The target is a DUF1330 domain-containing protein from Hyphomicrobiales, possibly just one domain of it.

Target sequence: MAGYLIFDIEITDQTAYDAYKASAGPILARHGGRFLVRAGKLESLEGGWRPTRFFVVEFDSYDKAREFYFSDDYQAAVKQRQASSNSKAFLVDGV

The starting design, a 65-residue minibinder: MRELKRRRAELERRLEELVAEEFALMDKADNDPGIARILEEILREQRIVRRQLAIVEAAIRRLEQ

Co-folded model of the target and the binder:
């Protein structure tokens, strides 16, 4: 069953966020991550939830997504993401 | 087998580059049709590389049985 990392990212410092992307992109690729949703057009339909830039990244399994997220390399990149954005993330099991 | 594993490594490295390029450009595509077109080409190449990698990986599995 595939695993999914889901992000809602509001960029607060574009230059710093670009540095995060340069760090994180290769790490994500090495762990087999695939973008399914890449900050495309979105609409908030109900519930008052208002994401800004929404991402869905697919991995071969929940455990593989978890390994990526908690890897030393990605955890270093998380500091760059948090310094450059207001972001939320969660991990979910798929079918 | 050695040639297949070398080919696999080459494809893996290429895919890594393409995903990194995708990530670098995705925020800019909304406001620049030229970047959006470049991103489409990167995604097309990703599909090709993923297909080639699947073929090579299947071949390696068959030889290791």
């Amino acid at each position: 069953m595939a695993g999914y990392l889901i992000f809602d990212i509001e960029i607060t410092d574009q230059t710093a966020y670009d540095a995060y992307k340069a760090s994180a992109g290769p790490i994500l690729a090495r762990h087999g991550g695939r973008f399914l949703v890449r900050a495309g057009k979105l609409e908030s339909l109900e519930g008052g939830w208002r994401p800004t830039r929404f991402f869905v990244v697919e991995f071969d399994s929940y455990d593989k997504a978890r390994e990526f997220y908690f890897s030393d390399d990605y955890q270093a990149a998380v500091k760059q993401r948090q310094a450059s954005s207001n972001s939320k993330a969660f991990l979910v099991d798929g079918v | 087998m050695r040639e297949l594993k070398r080919r696999r490594a080459e494809l893996e490295r290429r895919l890594e580059e393409l995903v990194a390029e995708e990530f670098a450009l995705m925020d800019k595509a909304d406001n620049d049709p030229g970047i959006a077109r470049i991103l489409e080409e990167i995604l097309r190449e990703q599909r090709i590389v993923r297909r080639q990698l699947a073929i090579v990986e299947a071949a390696i599995r068959r030889l290791e049985q």

The site spans a target helix running through K21, G25, A29 and R30, strands carrying R34, F35, R38 and R53, and nearby loops, so it mixes positive charges with nonpolar surface. The binder meets it mainly with its first helix, while its second helix supplies L43 and R50. All structures and outcomes here are computed predictions, and none comes from an assay. Mutations are always in the binder, and each mutant is compared with the parent, the best design so far.

Binder F23 rests against target Y20, K21, G25 and F35. Does F23->M make a better binder?

Result: Yes, it is predicted to, and this mutant becomes the parent. M23 keeps contact with target K21 and F35 and adds a backbone hydrogen bond to K21, while binder E16 gains a salt bridge to target R30. A flexible chain may settle between the target's helix and strand more easily than a rigid ring.

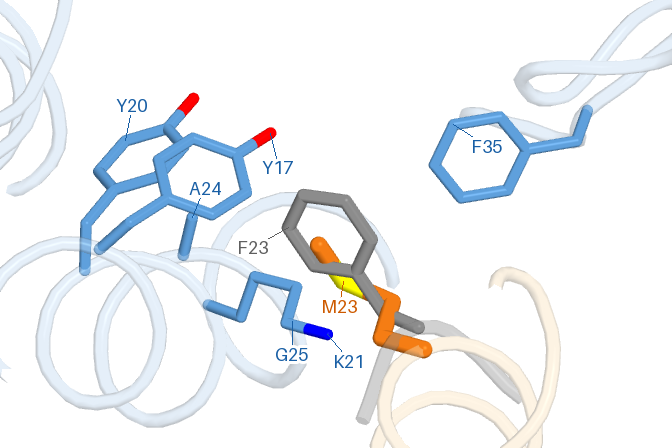
F23->M near target K21 and F35, with the old side chain gray, the new one orange and target residues blue. Each close-up shows one of several predicted models, with close polar atoms joined by dashes; only those that persist from model to model count as bonds in the text.

Binder M23 touches target K21 and F35, binder M26 covers target F35, R38 and F55, and binder R50 meets target G33 and R34. Should M23->V + M26->W + R50->E be considered a gain-of-binding mutant?

Result: No, predicted binding falls sharply. No reliable bound arrangement emerges, so the damage cannot be traced to one mutation.

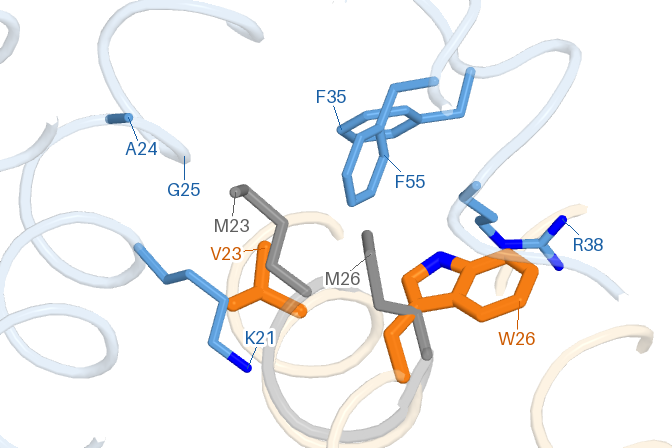
M23->V + M26->W overlaid on the parent's pose, near target K21, F35 and R38.

Binder V19 lies against target G25 and A29, M26 covers the target's F35 patch, and binder L43 grazes target R38. If the parent acquires V19->I + M26->D + L43->E, which way would binding move?

Result: Downward, the prediction says. Binder D26 forms a salt bridge with target K21 but leaves F35 and F55, and the salt bridges to target R30 and R53 disappear. Replacing nonpolar cover with charge may cost more than the new pairing returns.

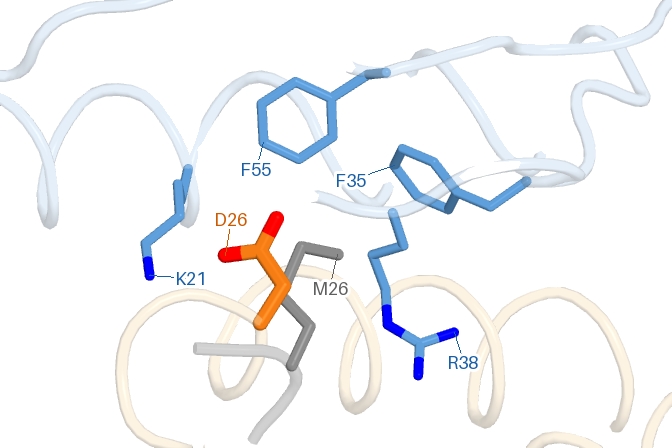
M26->D among target K21, F35, R38 and F55.

With V19 on the target helix, L43 near target R38 and R50 against target R34, does V19->N + L43->P + R50->E enhance binding?

Result: No, it greatly reduces modelled binding, leaving no dependable placement. Proline may disrupt the binder's second helix, although the other mutations could matter as much.

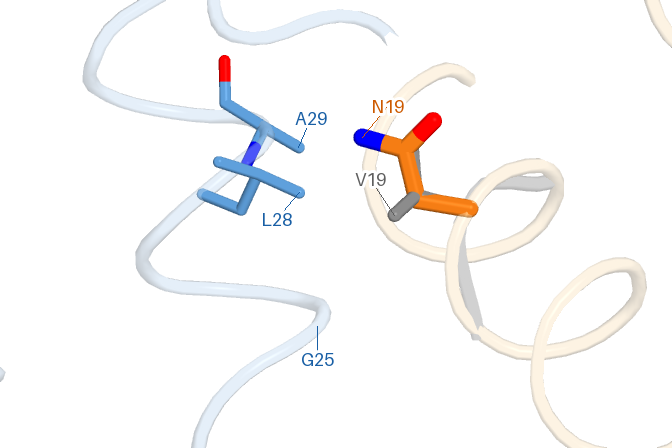
V19->N overlaid on the parent's pose, near target G25, L28 and A29.

Binder D30 only brushes target A39, G40 and K41, while binder N31 and E64 make no lasting contact. Is D30->Y + N31->S + E64->Q a gain, a loss or neutral?

Result: A predicted gain, and all three mutations carry forward. Y30 lies against target A39 and G40 and hydrogen-bonds to the backbone of R38 and G40. Binder S31 and Q64 stay off the target, so tyrosine's reach is the likeliest explanation, though no mutant isolates it.

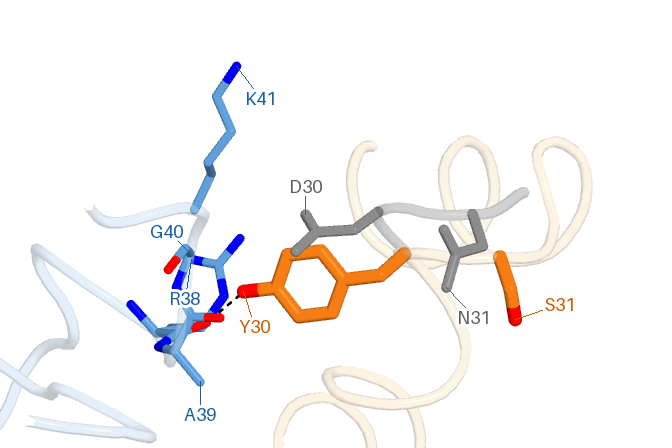
D30->Y + N31->S, shown with target R38, A39, G40 and K41.

In this parent, M26 touches target F35 and R38. Does M26->Q make a better binder?

Result: No, a worse one is predicted. Q26 keeps target R38 but loses F35. Glutamine is close to methionine in size, so its polar amide is probably a poorer neighbour for the aromatic ring.

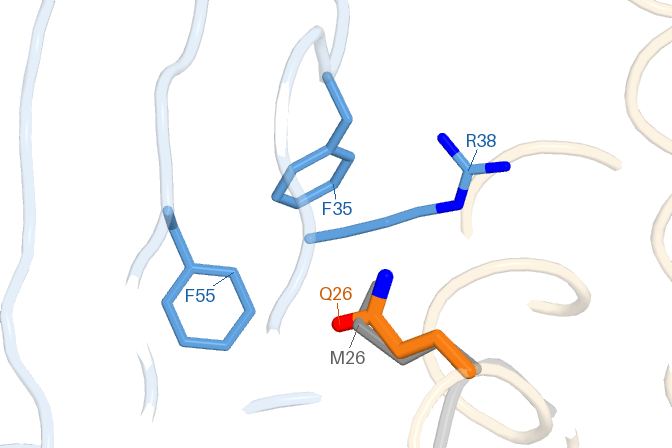
M26->Q beside target F35, R38 and F55.

Binder R50 lies along target R34 and hydrogen-bonds to the backbone of target G33. Should R50->I count as a gain of binding?

Result: No, the computed loss is large, and the binder has no convincing placement. Isoleucine lacks arginine's reach and hydrogen-bonding tip, which may be useful here even beside another positive charge.

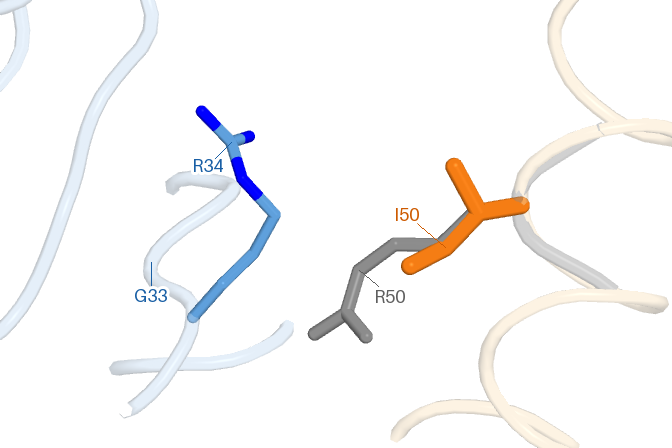
R50->I overlaid on the parent's pose, beside target G33 and R34.

Binder L15 skims target A29, binder E22 touches target F35 and forms a salt bridge with R38, and Y30 holds the target's G40 loop. Where would L15->V + E22->F + Y30->D move binding?

Result: Far downward in the prediction, with no trustworthy complex to inspect. Removing both the E22 charge and the Y30 ring is a plausible cause.

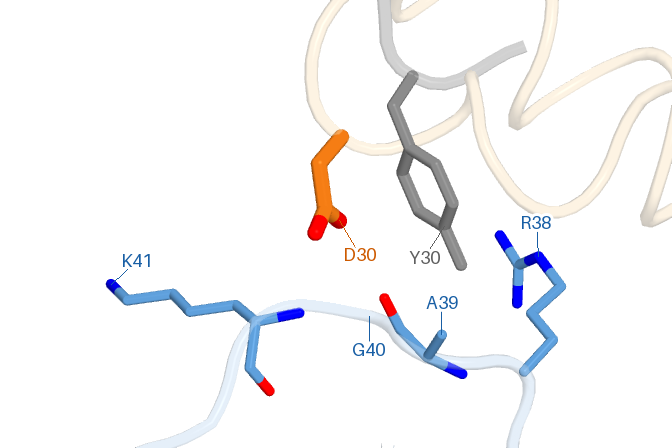
Y30->D beside target R38, A39, G40 and K41.

Binder M23 and M26 share target F35, and R50 reaches target G33 and R34. Does M23->S + M26->I + R50->K enhance binding?

Result: No, expected binding drops steeply, and the docking is uncertain. Keeping a positive charge at binder position 50 is not enough in this combination, perhaps because both methionines give way to shorter side chains.

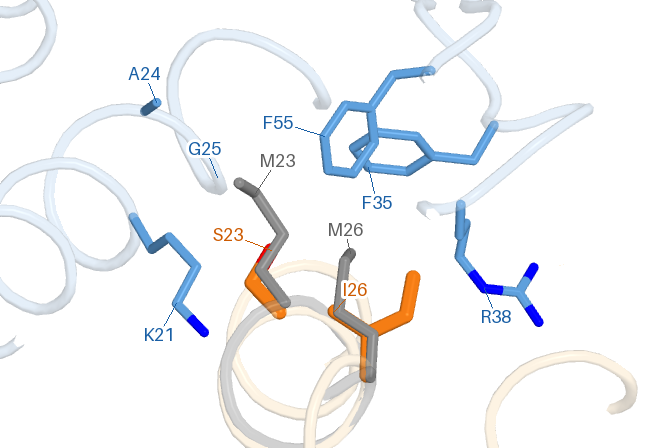
M23->S + M26->I overlaid on the parent's pose, near target K21, F35 and R38.

Binder V19 sits against target G25 and A29. How should V19->I alone be labelled: gain, loss or neutral?

Result: A predicted loss. I19 touches the same residues, while binder E16 loses its packing against target R30. The helices may approach too closely here to accept an extra carbon comfortably.

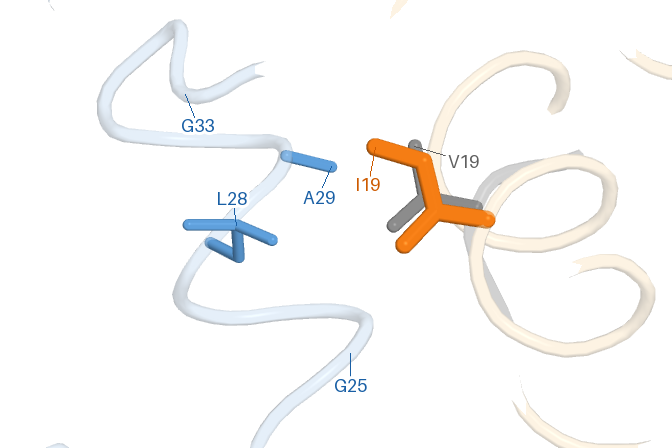
V19->I near target G25, L28, A29 and G33.

Binder M23 now touches target K21, A24, G25 and F35. Does M23->L make a better binder?

Result: No, it is modelled as worse. L23 keeps target K21 and F35 but loses A24 and G25, and binder D27 loses its salt bridge to K21. Like phenylalanine, branched leucine may fit this space less well than slender methionine.

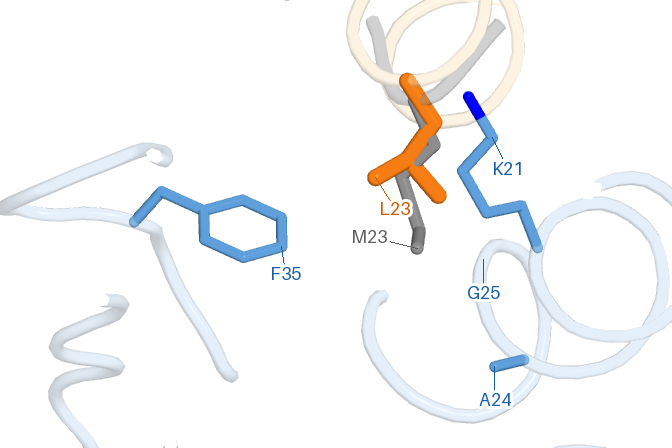
M23->L among target K21, A24, G25 and F35.

Binder V19 faces the target helix, E22 pairs with target R38, and R50 bonds to target G33. Is V19->I + E22->W + R50->L a gain-of-binding mutant?

Result: No, it is predicted to lose heavily, and no clear binding mode appears. It combines a mutation already unfavourable alone with the removal of two polar interactions, so the costs may add up.

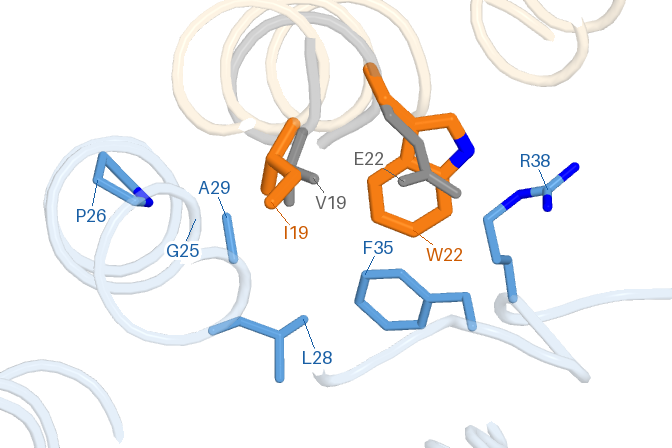
V19->I + E22->W overlaid on the parent's pose, near target G25, A29, F35 and R38.

Binder M23 sits between target K21 and F35, Y30 covers target A39 and G40, and L43 just reaches target R38. With M23->V + Y30->E + L43->F, which way would binding go?

Result: Steeply downward, by computation, with the binder's position unresolved. Lost packing at binder positions 23 and 30 could be responsible, but no contacts are available to confirm it.

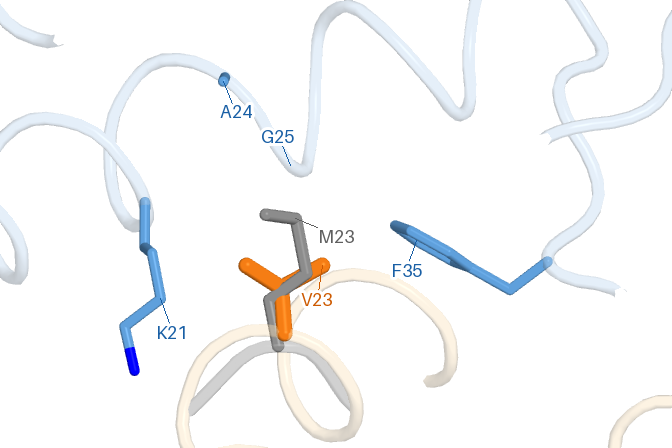
M23->V beside target K21, A24, G25 and F35.

Binder E16 and E22 form salt bridges with target R30 and R38 respectively, and M23 nestles against the target helix. Does E16->D + E22->H + M23->N enhance binding?

Result: No, predicted binding is much weaker, and no arrangement is credible. Shortening one acid, replacing another and making a nonpolar contact polar could each contribute.

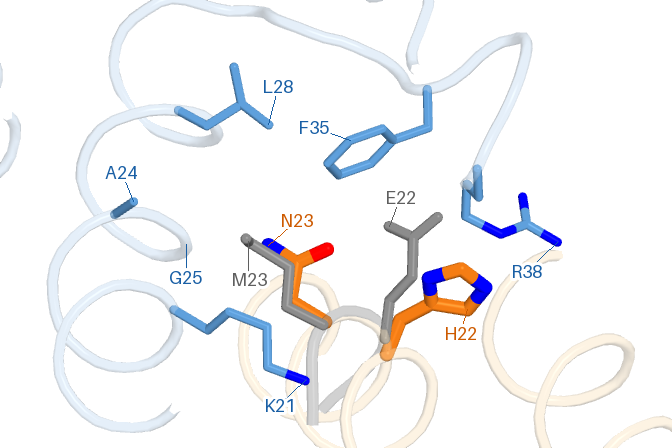
E22->H + M23->N overlaid on the parent's pose, near target K21, F35 and R38.

Binder L15 makes only glancing contact with target A29. Is L15->F a gain, a loss or neutral?

Result: A computed loss. F15 sits more fully against A29, but binder R50 loses its hydrogen bond to target G33, and its charge comes close to that of target R34. The local improvement seems to be outweighed by the disturbance nearby.

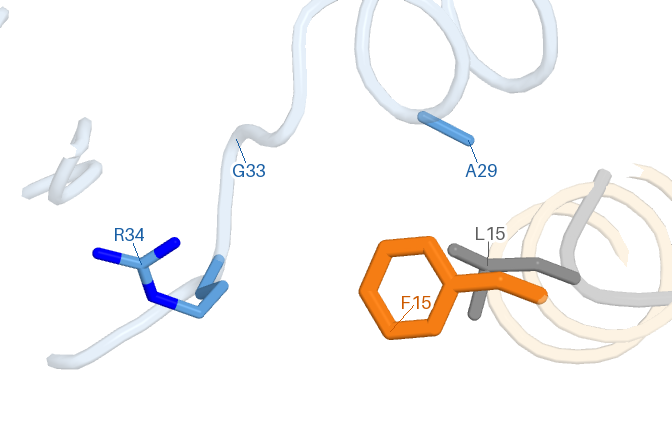
L15->F near target A29, G33 and R34.

Binder E12, on the first helix, has no persistent contact with the target. Does E12->M make a better binder?

Result: Yes, according to the prediction, and it becomes the parent. M12 lies against target R30, and binder L15 settles onto target A29. Methionine probably uses the nonpolar stretch of the arginine side chain to extend the interface.

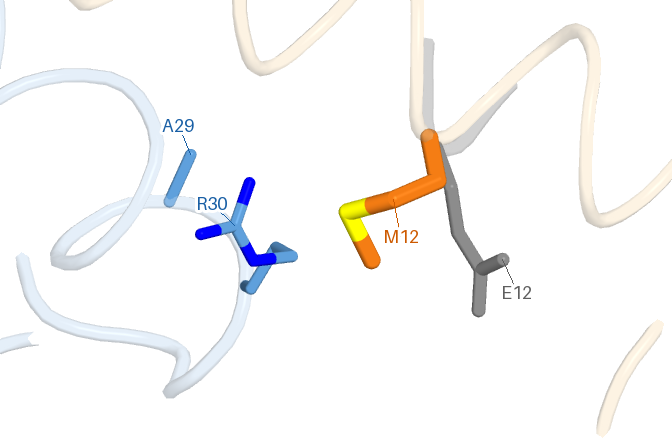
E12->M beside target A29 and R30.

Binder E16 touches target P26 and forms a salt bridge with target R30. Should E16->G be considered a gain of binding?

Result: No, it loses predicted binding. G16 merely brushes target G25, P26 and A29. The missing salt bridge is a likely reason, and glycine may also loosen the binder's helix.

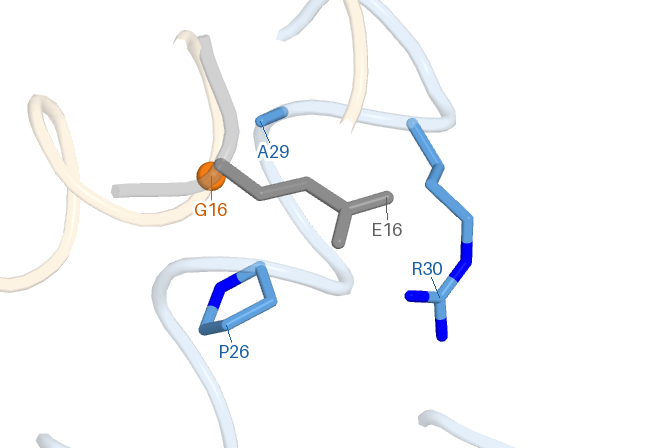
E16->G beside target P26, A29 and R30.

The best design overall carries E12->M + F23->M + D30->Y + N31->S + E64->Q. It is predicted to bind far better than the starting design, with a confidently modelled interface.

Final sequence: MRELKRRRAELMRRLEELVAEEMALMDKAYSDPGIARILEEILREQRIVRRQLAIVEAAIRRLQQ

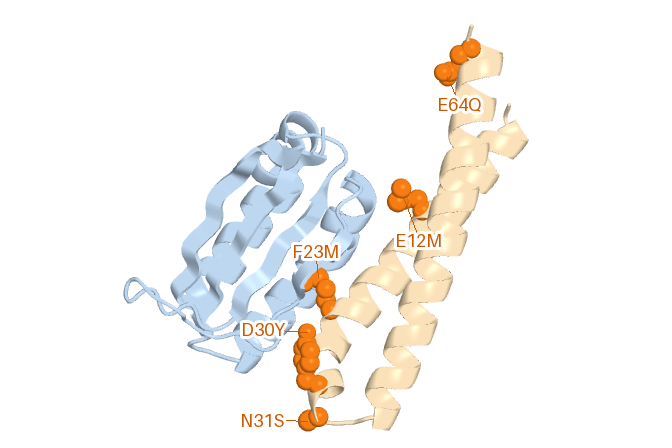
The final complex, with the target pale blue, the binder pale orange and side chains that differ from the start as orange spheres.

What, then, does this target want from a binder? The predictions favor a closely fitted nonpolar centre: small V19 against target G25 and A29, and flexible M23 and M26 against target F35. Around it, the favored design keeps acidic E16, E22 and D27, paired respectively with the target's R30, its R38, and its K21 and R53, although only E16 is tested alone. At the edges, the predictions favor M12 against target R30, long, polar R50 beside target R34, and probably Y30 on the target's A39 and G40 loop.

They argue against extra bulk at binder positions 15 and 19, a ring or branch at 23, a polar side chain at 26, glycine at 16 and isoleucine at 50. Substitutions seen only in combination remain uncertain individually, but every mutant that changes several established contacts at once is predicted to bind worse.